# Nanobody mutations against a DUF1844 domain-containing protein

The target is a DUF1844 domain-containing protein from Desulfovibrionaceae: MQQPHDTPSSTGNTKDCDCGSGLHDNGGQCLPEVNLSHFVLSLGMTAMFHLGEMPDPQTGSVITDLGLAKHTIDTLSMLKEKTEGNRTPEETKQLENLLFELRMLYVKKSN

The starting nanobody (VHH), numbered sequentially along its chain, is: QVQLQESGGGLVQAGGSLRLSCATSTHLSNINDMAWFRQAPGKEREFVAVLDVSSGRTDYANSVKNRFTISRDNAKNTVYLQMNSLKPEDTAVYYCAAIEKDYYGSSRPGIDNWGQGTQVTVSS

Modelled complex:
């Protein structure tokens, strides 16, 4: 387990990345902790973008791609099924709530 | 391949009520979401209401919120749309739709399972 670190100003800034809670110092990078919750959140944001719930930061346009949205939602559904019996209660709640919200949006935007 | 059959449509005066039914050929526990859509002549089909079968949570189009209620009867494998305070602009063919549980969904857009529709006509 790697931890941030010692006397930072002499050698520490390259070795002692000031990582926030839930982050790991992997040789001078701050990366999110690898866990189911972060992966699920990432997929949820991708689905929200394809559902047109997030504007493109560059253009300000809202673009909807229901095919990619469905693919991402189905990926989350598969992940929920494949992790059955191997989740914390918090992870289970996160997946259930996220899938509920995404499916409701998908249905609402389907024609 | 779930089969969906709508019923309960008809002619009603503005301000009146109707209840639509959607019978399914499978147990509702095999379905993730049940929804109602409607299509007025010359318009695209539009979302009306959705029910998440496992949680019982619902959502509605803004134009029907507080007037329409989606519900279910698990013993009858049937979903309902209670439509109150009907307006002439609610006139449309109403379709039941389902997203079955599972599996690898196709990457194709849209809902996979639709009923044949039931006509609702609201006279002024």
């Amino acid at each position: 387990m790697q931890q941030p670190h010692d006397t930072p100003s002499s050698t520490g800034n390259t070795k002692d990345c000031d990582c926030g809670s839930g982050l790991h110092d992997n040789g001078g990078q701050c990366l999110p902790e690898v866990n189911l919750s972060h992966f699920v959140l990432s997929l949820g944001m991708t689905a929200m973008f394809h559902l047109g719930e997030m504007p493109d930061p560059q253009t300000g346009s809202v673009i909807t791609d229901l095919g990619l949205a469905k693919h991402t939602i189905d990926t989350l559904s598969m992940l929920k099924e494949k992790t059955e019996g191997n989740r914390t209660p918090e992870e289970t709640k996160q997946l259930e709530n996220l899938l509920f919200e995404l499916r409701m949006l998908y249905v609402k935007k389907s024609n | 391949q779930v089969q969906l059959q709508e019923s309960g449509g008809g002619l009603v005066q503005a301000g009146g009520s109707l209840r639509l039914s959607c019978a399914t050929s499978t147990h509702l526990s095999n379905i993730n979401d049940m929804a109602w859509f409607r299509q007025a002549p010359g318009k695209e089909r539009e979302f009306v209401a959705v029910l998440d079968v496992s949680s019982g949570r619902t959502d509605y189009a803004n134009s029907v919120k507080n007037r329409f209620t989606i519900s279910r009867d698990n013993a009858k494998n049937t979903v309902y749309l209670q439509m109150n305070s009907l307006k002439p602009e609610d006139t449309a063919v109403y379709y039941c739709a389902a997203i079955e549980k599972d599996y690898y969904g196709s990457s194709r857009p849209g809902i996979d399972n639709w009923g044949q529709g039931t006509q609702v006509t609201v006279s002024s």

All structures and binding effects here are computed, and none has been measured.

## The binder's loops and the target's Phe100 to Val107 stretch

Under Asp33Thr, the interface with the target is predicted to become stronger. Asp33, in CDR1, lies against the target's Arg103, whereas threonine rests on the target's Val107. A small, uncharged side chain with a methyl group plausibly suits that hydrophobic neighbor better than a carboxylate does. This design becomes the parent sequence, the one on which further mutations are made.

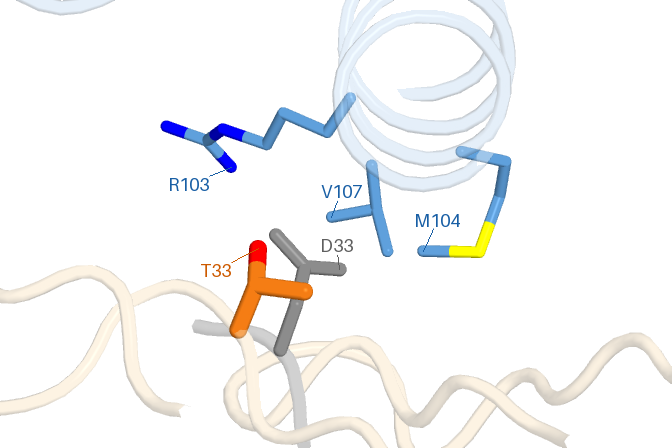
Asp33Thr beside the target's Arg103, Met104 and Val107, with the old side chain gray, the new one orange and target residues blue. Here and below, any dashes link polar atoms that lie close in one sampled model; only those that persist from model to model count as bonds in the text.

Val50Ile in CDR2, together with Tyr103Ile in CDR3, is expected to impair binding. Binder position 50 trades the target's Val107 for Phe100. The binder's Tyr103 had touched the target's Ser77 and hydrogen-bonded to Glu81, while isoleucine finds no lasting partner. The binder's Asp59 also loses its salt bridge to the target's Lys108. These polar losses could explain the decline, but neither mutation can be singled out, and both are dropped.

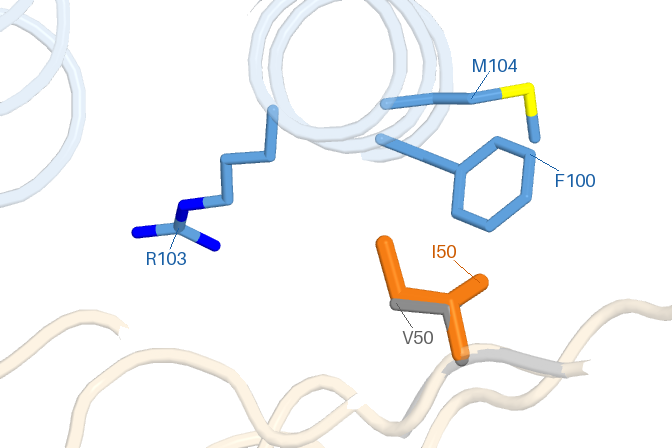
Val50Ile near the target's Phe100, Arg103 and Met104, with the old binder laid onto the new pose.

With Val50Ser, Ser55Trp, Ile99Val and Gly110Pro, the binder is predicted to bind far less avidly. No reliable complex emerges, so only the old contacts offer clues. The binder's Val50 covered the target's Val107, Ser55 grazed Phe100, and both Ile99 and Gly110 met Tyr106, the glycine through a backbone hydrogen bond. Proline lacks an amide hydrogen and restricts the backbone, making it one suspect among four. The parent sequence stays.

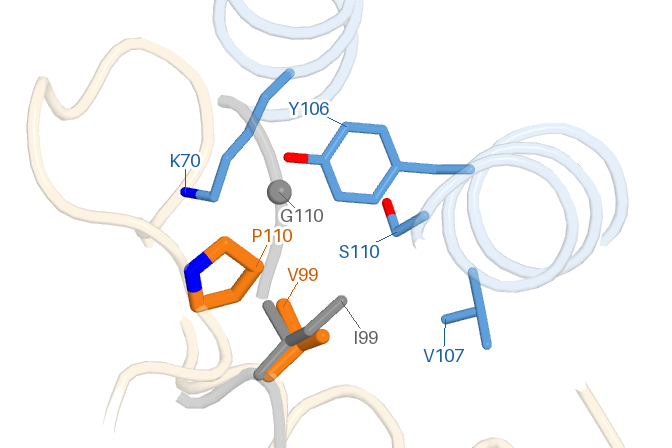
Gly110Pro and Ile99Val, laid onto the earlier pose, near the target's Lys70, Tyr106, Val107 and Ser110.

Relative to the parent sequence, Asp52Ala seems to strongly disfavor formation of the modelled complex. This CDR2 aspartate sits against the target's Phe100 and forms a salt bridge with Arg103, and with alanine the binder has no dependable placement. Since this is a lone mutation, it suggests that the site needs more than a methyl group, likely an acid beside the arginine. Asp52 is retained.

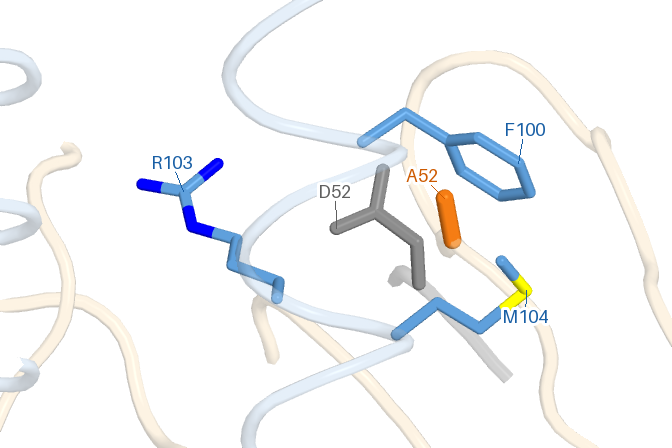
Asp52Ala beside the target's Phe100, Arg103 and Met104.

## CDR3 and the surrounding contacts

Against the target, the Tyr103Gly design is predicted to perform on par with the parent sequence. The tyrosine's contacts with the target's Ser77 and Glu81 disappear, and glycine only brushes Lys70 and Asp74. However, the binder's neighboring Tyr104 now reaches the target's Met78, which may compensate. The ring at binder position 103 looks dispensable in this setting, but removing it brings no gain, so it stays.

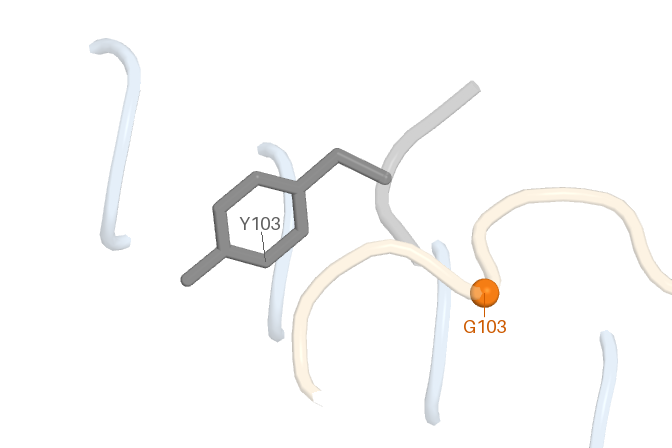
Tyr103Gly, with the old binder laid onto the new pose and no target residue near enough to draw.

The design with Asn32Tyr and Tyr104Val is predicted to bind more avidly than the parent sequence. In CDR1, Tyr32 keeps the asparagine's contact with the target's Arg103 and extends to Ser77. Binder position 104 has no persistent contact before or after. Elsewhere, the binder's Asp112 gains a salt bridge to the target's Lys70, although Asp52 loses its bridge to Arg103 and Asp102 approaches the like-charged Glu81. The wider contact and new bridge may outweigh those costs. Both mutations carry forward, with their separate contributions unknown.

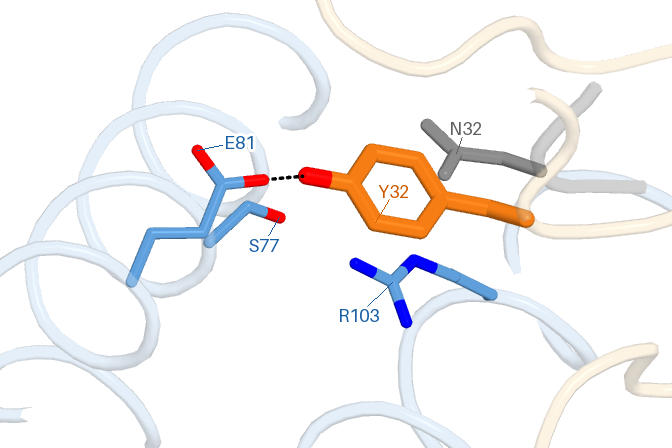
Asn32Tyr with the target's Ser77, Glu81 and Arg103.

Under Asp112Ile, the modelled interface becomes much weaker. This CDR3 residue gives up its salt bridge to the target's Lys70 and settles against Tyr106 and Val107. Meanwhile, the binder's Phe47 and Val50 both lose Val107, though Ile99 gains it. The added hydrophobic group appears to disturb existing packing while sacrificing a charge pair, so the parent sequence keeps its aspartate.

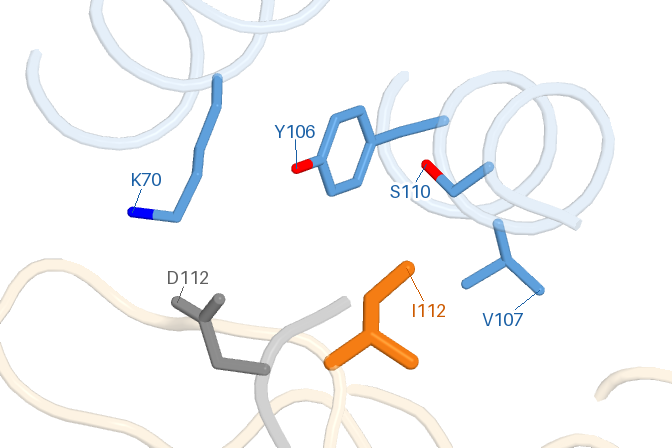
Asp112Ile among the target's Lys70, Tyr106, Val107 and Ser110.

Combining Val50Asp with Arg108Lys severely impairs predicted binding, and the binder's position becomes uncertain. Its Val50 had nestled against the target's Met104 and Val107, while its Arg108, in CDR3, only skimmed Gly67, Lys70 and Tyr106. Putting a charge on a hydrophobic patch seems more damaging than exchanging two basic residues, though the pair is not separated. Neither is kept.

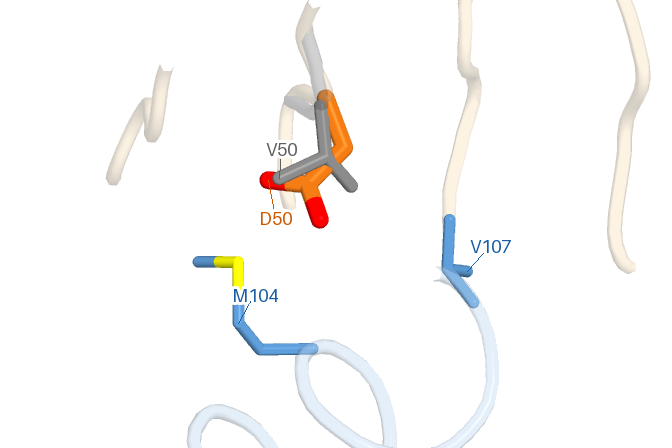
Val50Asp, laid onto the earlier pose, beside the target's Met104 and Val107.

With Pro109Leu, the binder is expected to hold the target more avidly. This CDR3 position moves from the target's Leu66 to Tyr106, and the pose shifts. The binder's Ser107 gains backbone hydrogen bonds to the target's Lys70 and Asp74, and Ile99 reaches Arg103, while Phe47 and Val50 let go of Val107. The benefit may come from reseating the loop as much as from leucine itself. This is the new parent sequence.

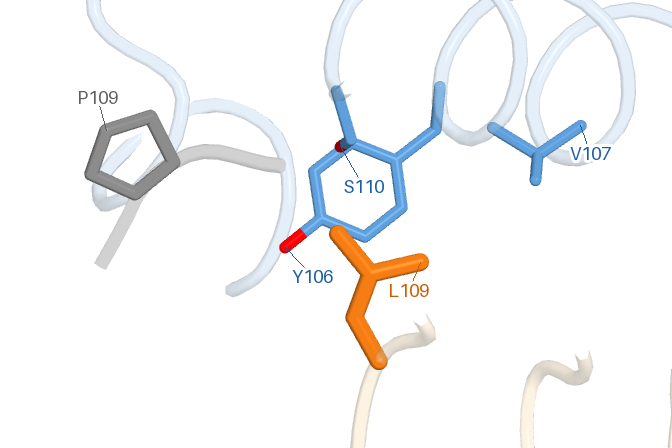
Pro109Leu near the target's Tyr106, Val107 and Ser110, with the old binder laid onto the new pose.

Relative to that parent, the set of Asp52Ser, Arg57Ser, Ile99Val and Val104Phe is computed to heavily disfavor complex formation. No trustworthy arrangement is found. Previously, the binder's Asp52 and Arg57 both met the target's Phe100, with Arg57 also hydrogen-bonding to Asn97. Its Ile99 lay against Arg103 and Val107, and its Val104 against Met78. Shortening both CDR2 side chains could leave the target's Phe100 uncovered, although the CDR3 mutations may contribute too. All four are discarded.

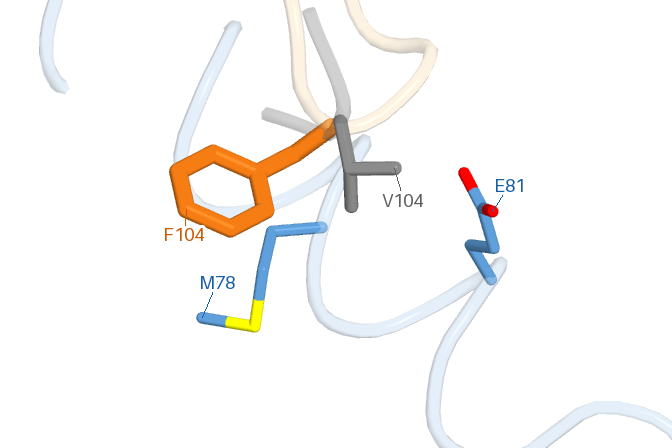
Val104Phe, laid onto the earlier pose, beside the target's Met78 and Glu81.

## The loops around the target's Arg103 and Lys70

The design combining Tyr32Asp, Asp52Glu, Ile99Val and Leu109Pro is predicted to perform better than the parent sequence. The binder's Tyr32 simply lay against the target's Arg103, whereas Asp32 adds a salt bridge, despite sitting near the target's acidic Asp74. Glu52, one methylene longer than aspartate, keeps the target's Phe100 and makes a second bridge to that arginine.

The pose shifts again. Binder position 99 moves from the target's Arg103 and Val107 to Lys70 and Tyr106, and the restored Pro109 leaves Tyr106 for Leu66 and Gly67. The binder's Glu100 gains a backbone hydrogen bond to Lys70, while Ser107 loses both of its own. Two acids converging on one arginine offer an attractive explanation, though no mutation is isolated. All four enter the parent sequence.

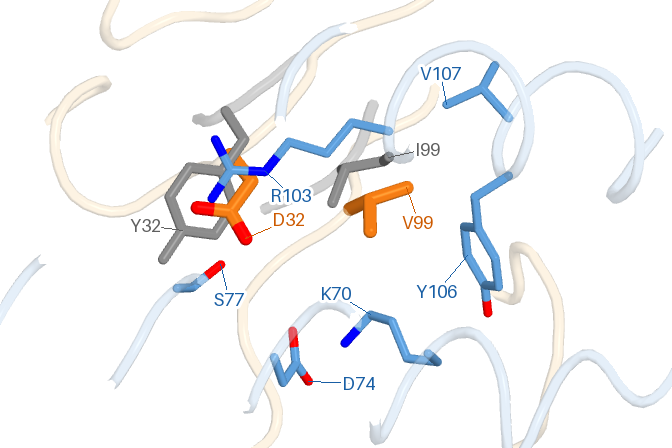
Ile99Val and Tyr32Asp with the target's Lys70, Asp74, Ser77, Arg103, Tyr106 and Val107.

The design carrying Asp32Tyr, Glu52Asp, Val99Ile and Asp102Asn is expected to bind far less avidly than the parent sequence. Both salt bridges to the target's Arg103 vanish, although Tyr32 still touches it and Asp52 still meets Phe100. The binder's Ile99 only grazes the target's Tyr106 and Val107, and position 102 loses its backbone hydrogen bond to Asp74. A renewed bridge from the binder's Asp112 to Lys70 apparently cannot offset these losses. The parent sequence is unchanged.

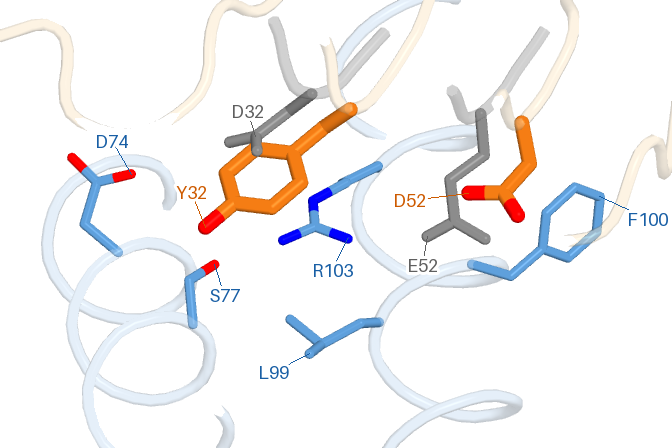
Asp32Tyr and Glu52Asp near the target's Asp74, Ser77, Leu99, Phe100 and Arg103.

Under Thr33Leu and Ser55Arg, the interface is expected to become much weaker. Leucine touches the target's Arg103 as threonine did, and the binder's previously unengaged position 55 gains a salt bridge to the target's Glu96. But the pose moves, and the binder's Glu52 no longer packs against Arg103. Either the bulkier leucine or the new peripheral bridge could be unsettling the center of the interface. Neither mutation carries forward.

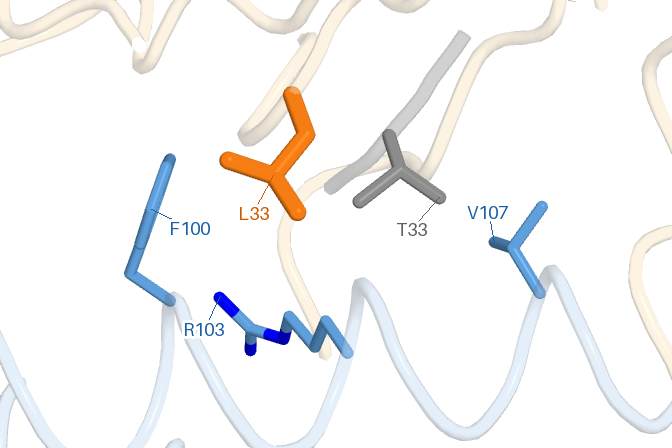
Thr33Leu beside the target's Phe100, Arg103 and Val107.

Together, Glu52Leu, Asp59Ser, Lys101Arg and Tyr103His greatly impair computed binding, leaving no credible model of the complex. In the parent sequence, the binder's Glu52, Asp59 and Lys101 form salt bridges with the target's Arg103, Lys108 and Glu81, respectively. Its Tyr103 hydrogen-bonds to Glu81 and the Met78 backbone. Removing two acids that each face a basic residue is a plausible cause, though the CDR3 mutations cannot be cleared. The design is set aside.

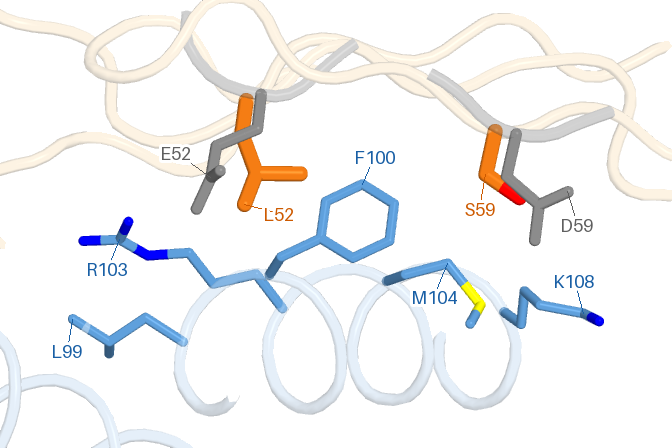
Glu52Leu and Asp59Ser with the target's Leu99, Phe100, Arg103, Met104 and Lys108.

With Asp32Tyr and Thr33Leu, the binder is predicted to bind much less avidly. Tyr32 stays against the target's Arg103 but cannot form the salt bridge, and Leu33 adds a contact with Val107. The binder's Glu52 loses its packing against Arg103, while Val99 and Glu100 lose Lys70. Extra bulk in CDR1 seems a poor exchange for these interactions, so Asp32 and Thr33 remain.

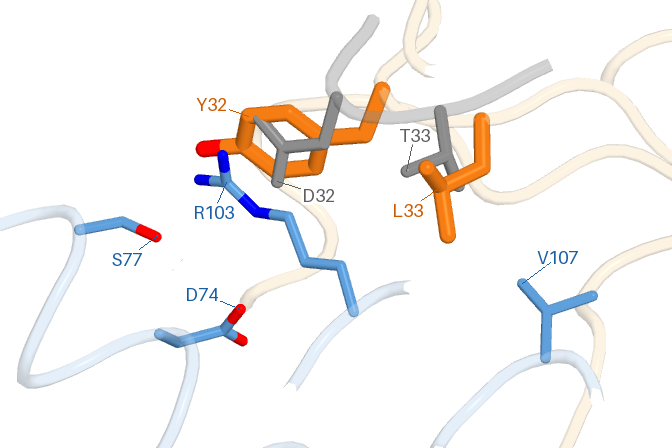
Asp32Tyr and Thr33Leu near the target's Asp74, Ser77, Arg103 and Val107.

Relative to the parent sequence, Glu52Asn seems to sharply disfavor formation of the modelled complex. Asparagine still touches the target's Phe100 but loses both the packing and the salt bridge with Arg103, and the binder's Thr33 also parts from that arginine. This lone mutation shows that the position matters, presumably through charge and reach, which change together here. Glu52 stays.

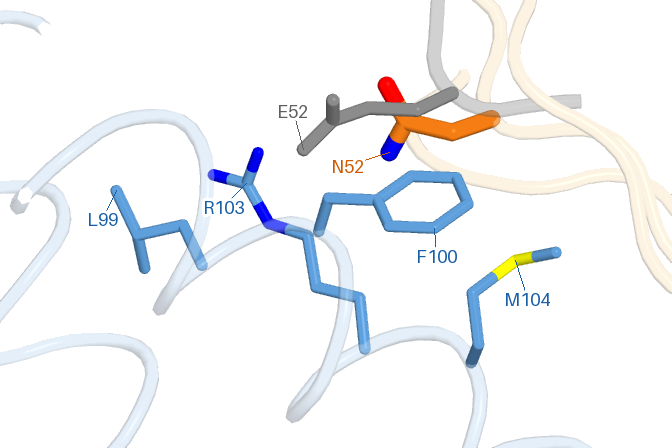
Glu52Asn beside the target's Leu99, Phe100, Arg103 and Met104.

The design with Glu100Asp, Tyr103Phe, Pro109Gly and Gly110Thr, all in CDR3, is predicted to perform far worse than the parent sequence. Binder positions 100 and 110 keep their backbone hydrogen bonds to the target's Lys70 and Tyr106. The binder's Phe103, lacking a hydroxyl, loses the hydrogen bonds to Met78 and Glu81 and rests on Lys70. Gly109 retains little of proline's contact with the target's Leu66 and Gly67. A looser loop could explain the drop, but the earlier tolerance of Tyr103Gly cautions against blaming the hydroxyl alone. None of these mutations is kept.

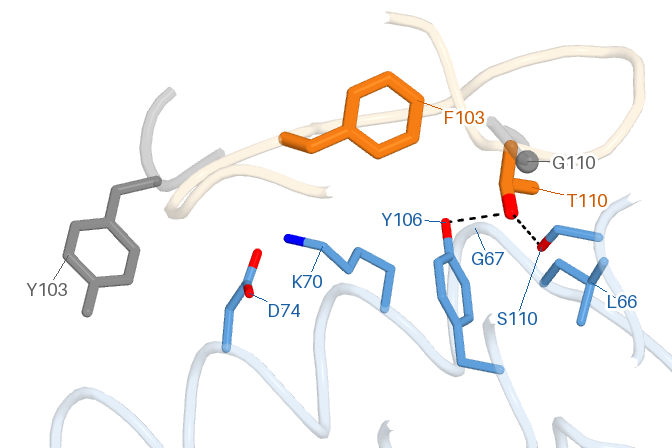
Tyr103Phe and Gly110Thr near the target's Leu66, Gly67, Lys70, Asp74, Tyr106 and Ser110, with the old binder laid onto the new pose.

## The interface as a whole

The best design differs from the start by Asn32Asp, Asp33Thr, Asp52Glu, Ile99Val and Tyr104Val. It is predicted to bind far better, with a confidently modelled interface.

Its sequence is: QVQLQESGGGLVQAGGSLRLSCATSTHLSNIDTMAWFRQAPGKEREFVAVLEVSSGRTDYANSVKNRFTISRDNAKNTVYLQMNSLKPEDTAVYYCAAVEKDYVGSSRPGIDNWGQGTQVTVSS

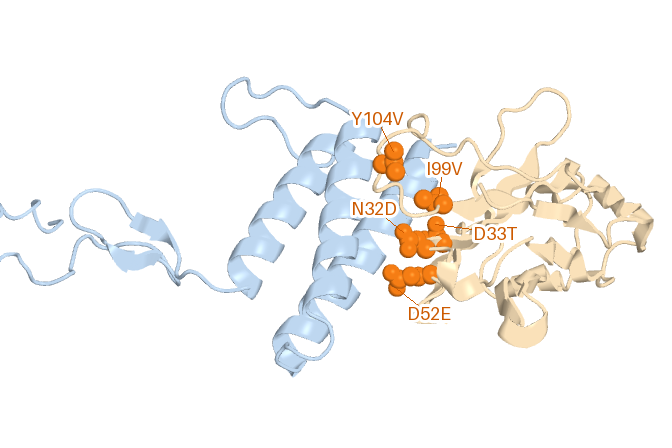
The final complex, with the target pale blue, the binder pale orange and side chains that differ from the start as orange spheres.

The predictions favor a binder that meets the target's Arg103 with acids at positions 32 and 52 and a small, uncharged threonine at 33. The evidence is firmest for position 52, where both single mutations that remove the acid cause large predicted losses. Nearby, the binder's Arg57 engages the target's Asn97 and Phe100, and Asp59 pairs with Lys108. The target's Val107 suits hydrophobic cover, supplied by the binder's Phe37, Phe47, Val50 and Ile111.

In CDR3, the favored arrangement has Val99 against the target's Lys70 and Tyr106, Lys101 and Tyr103 at Glu81, and backbone hydrogen bonds from positions 100, 102 and 110. Either proline or leucine can serve at binder position 109, depending on the pose.

The predictions argue against neutralizing binder position 52 or putting isoleucine at 112. More tentatively, because these mutations come only in combinations, they discourage replacing Val50 or Gly110 and enlarging Thr33. Above all, they disfavor gaining a hydrophobic contact or an outlying salt bridge at the expense of the interactions around the target's Arg103.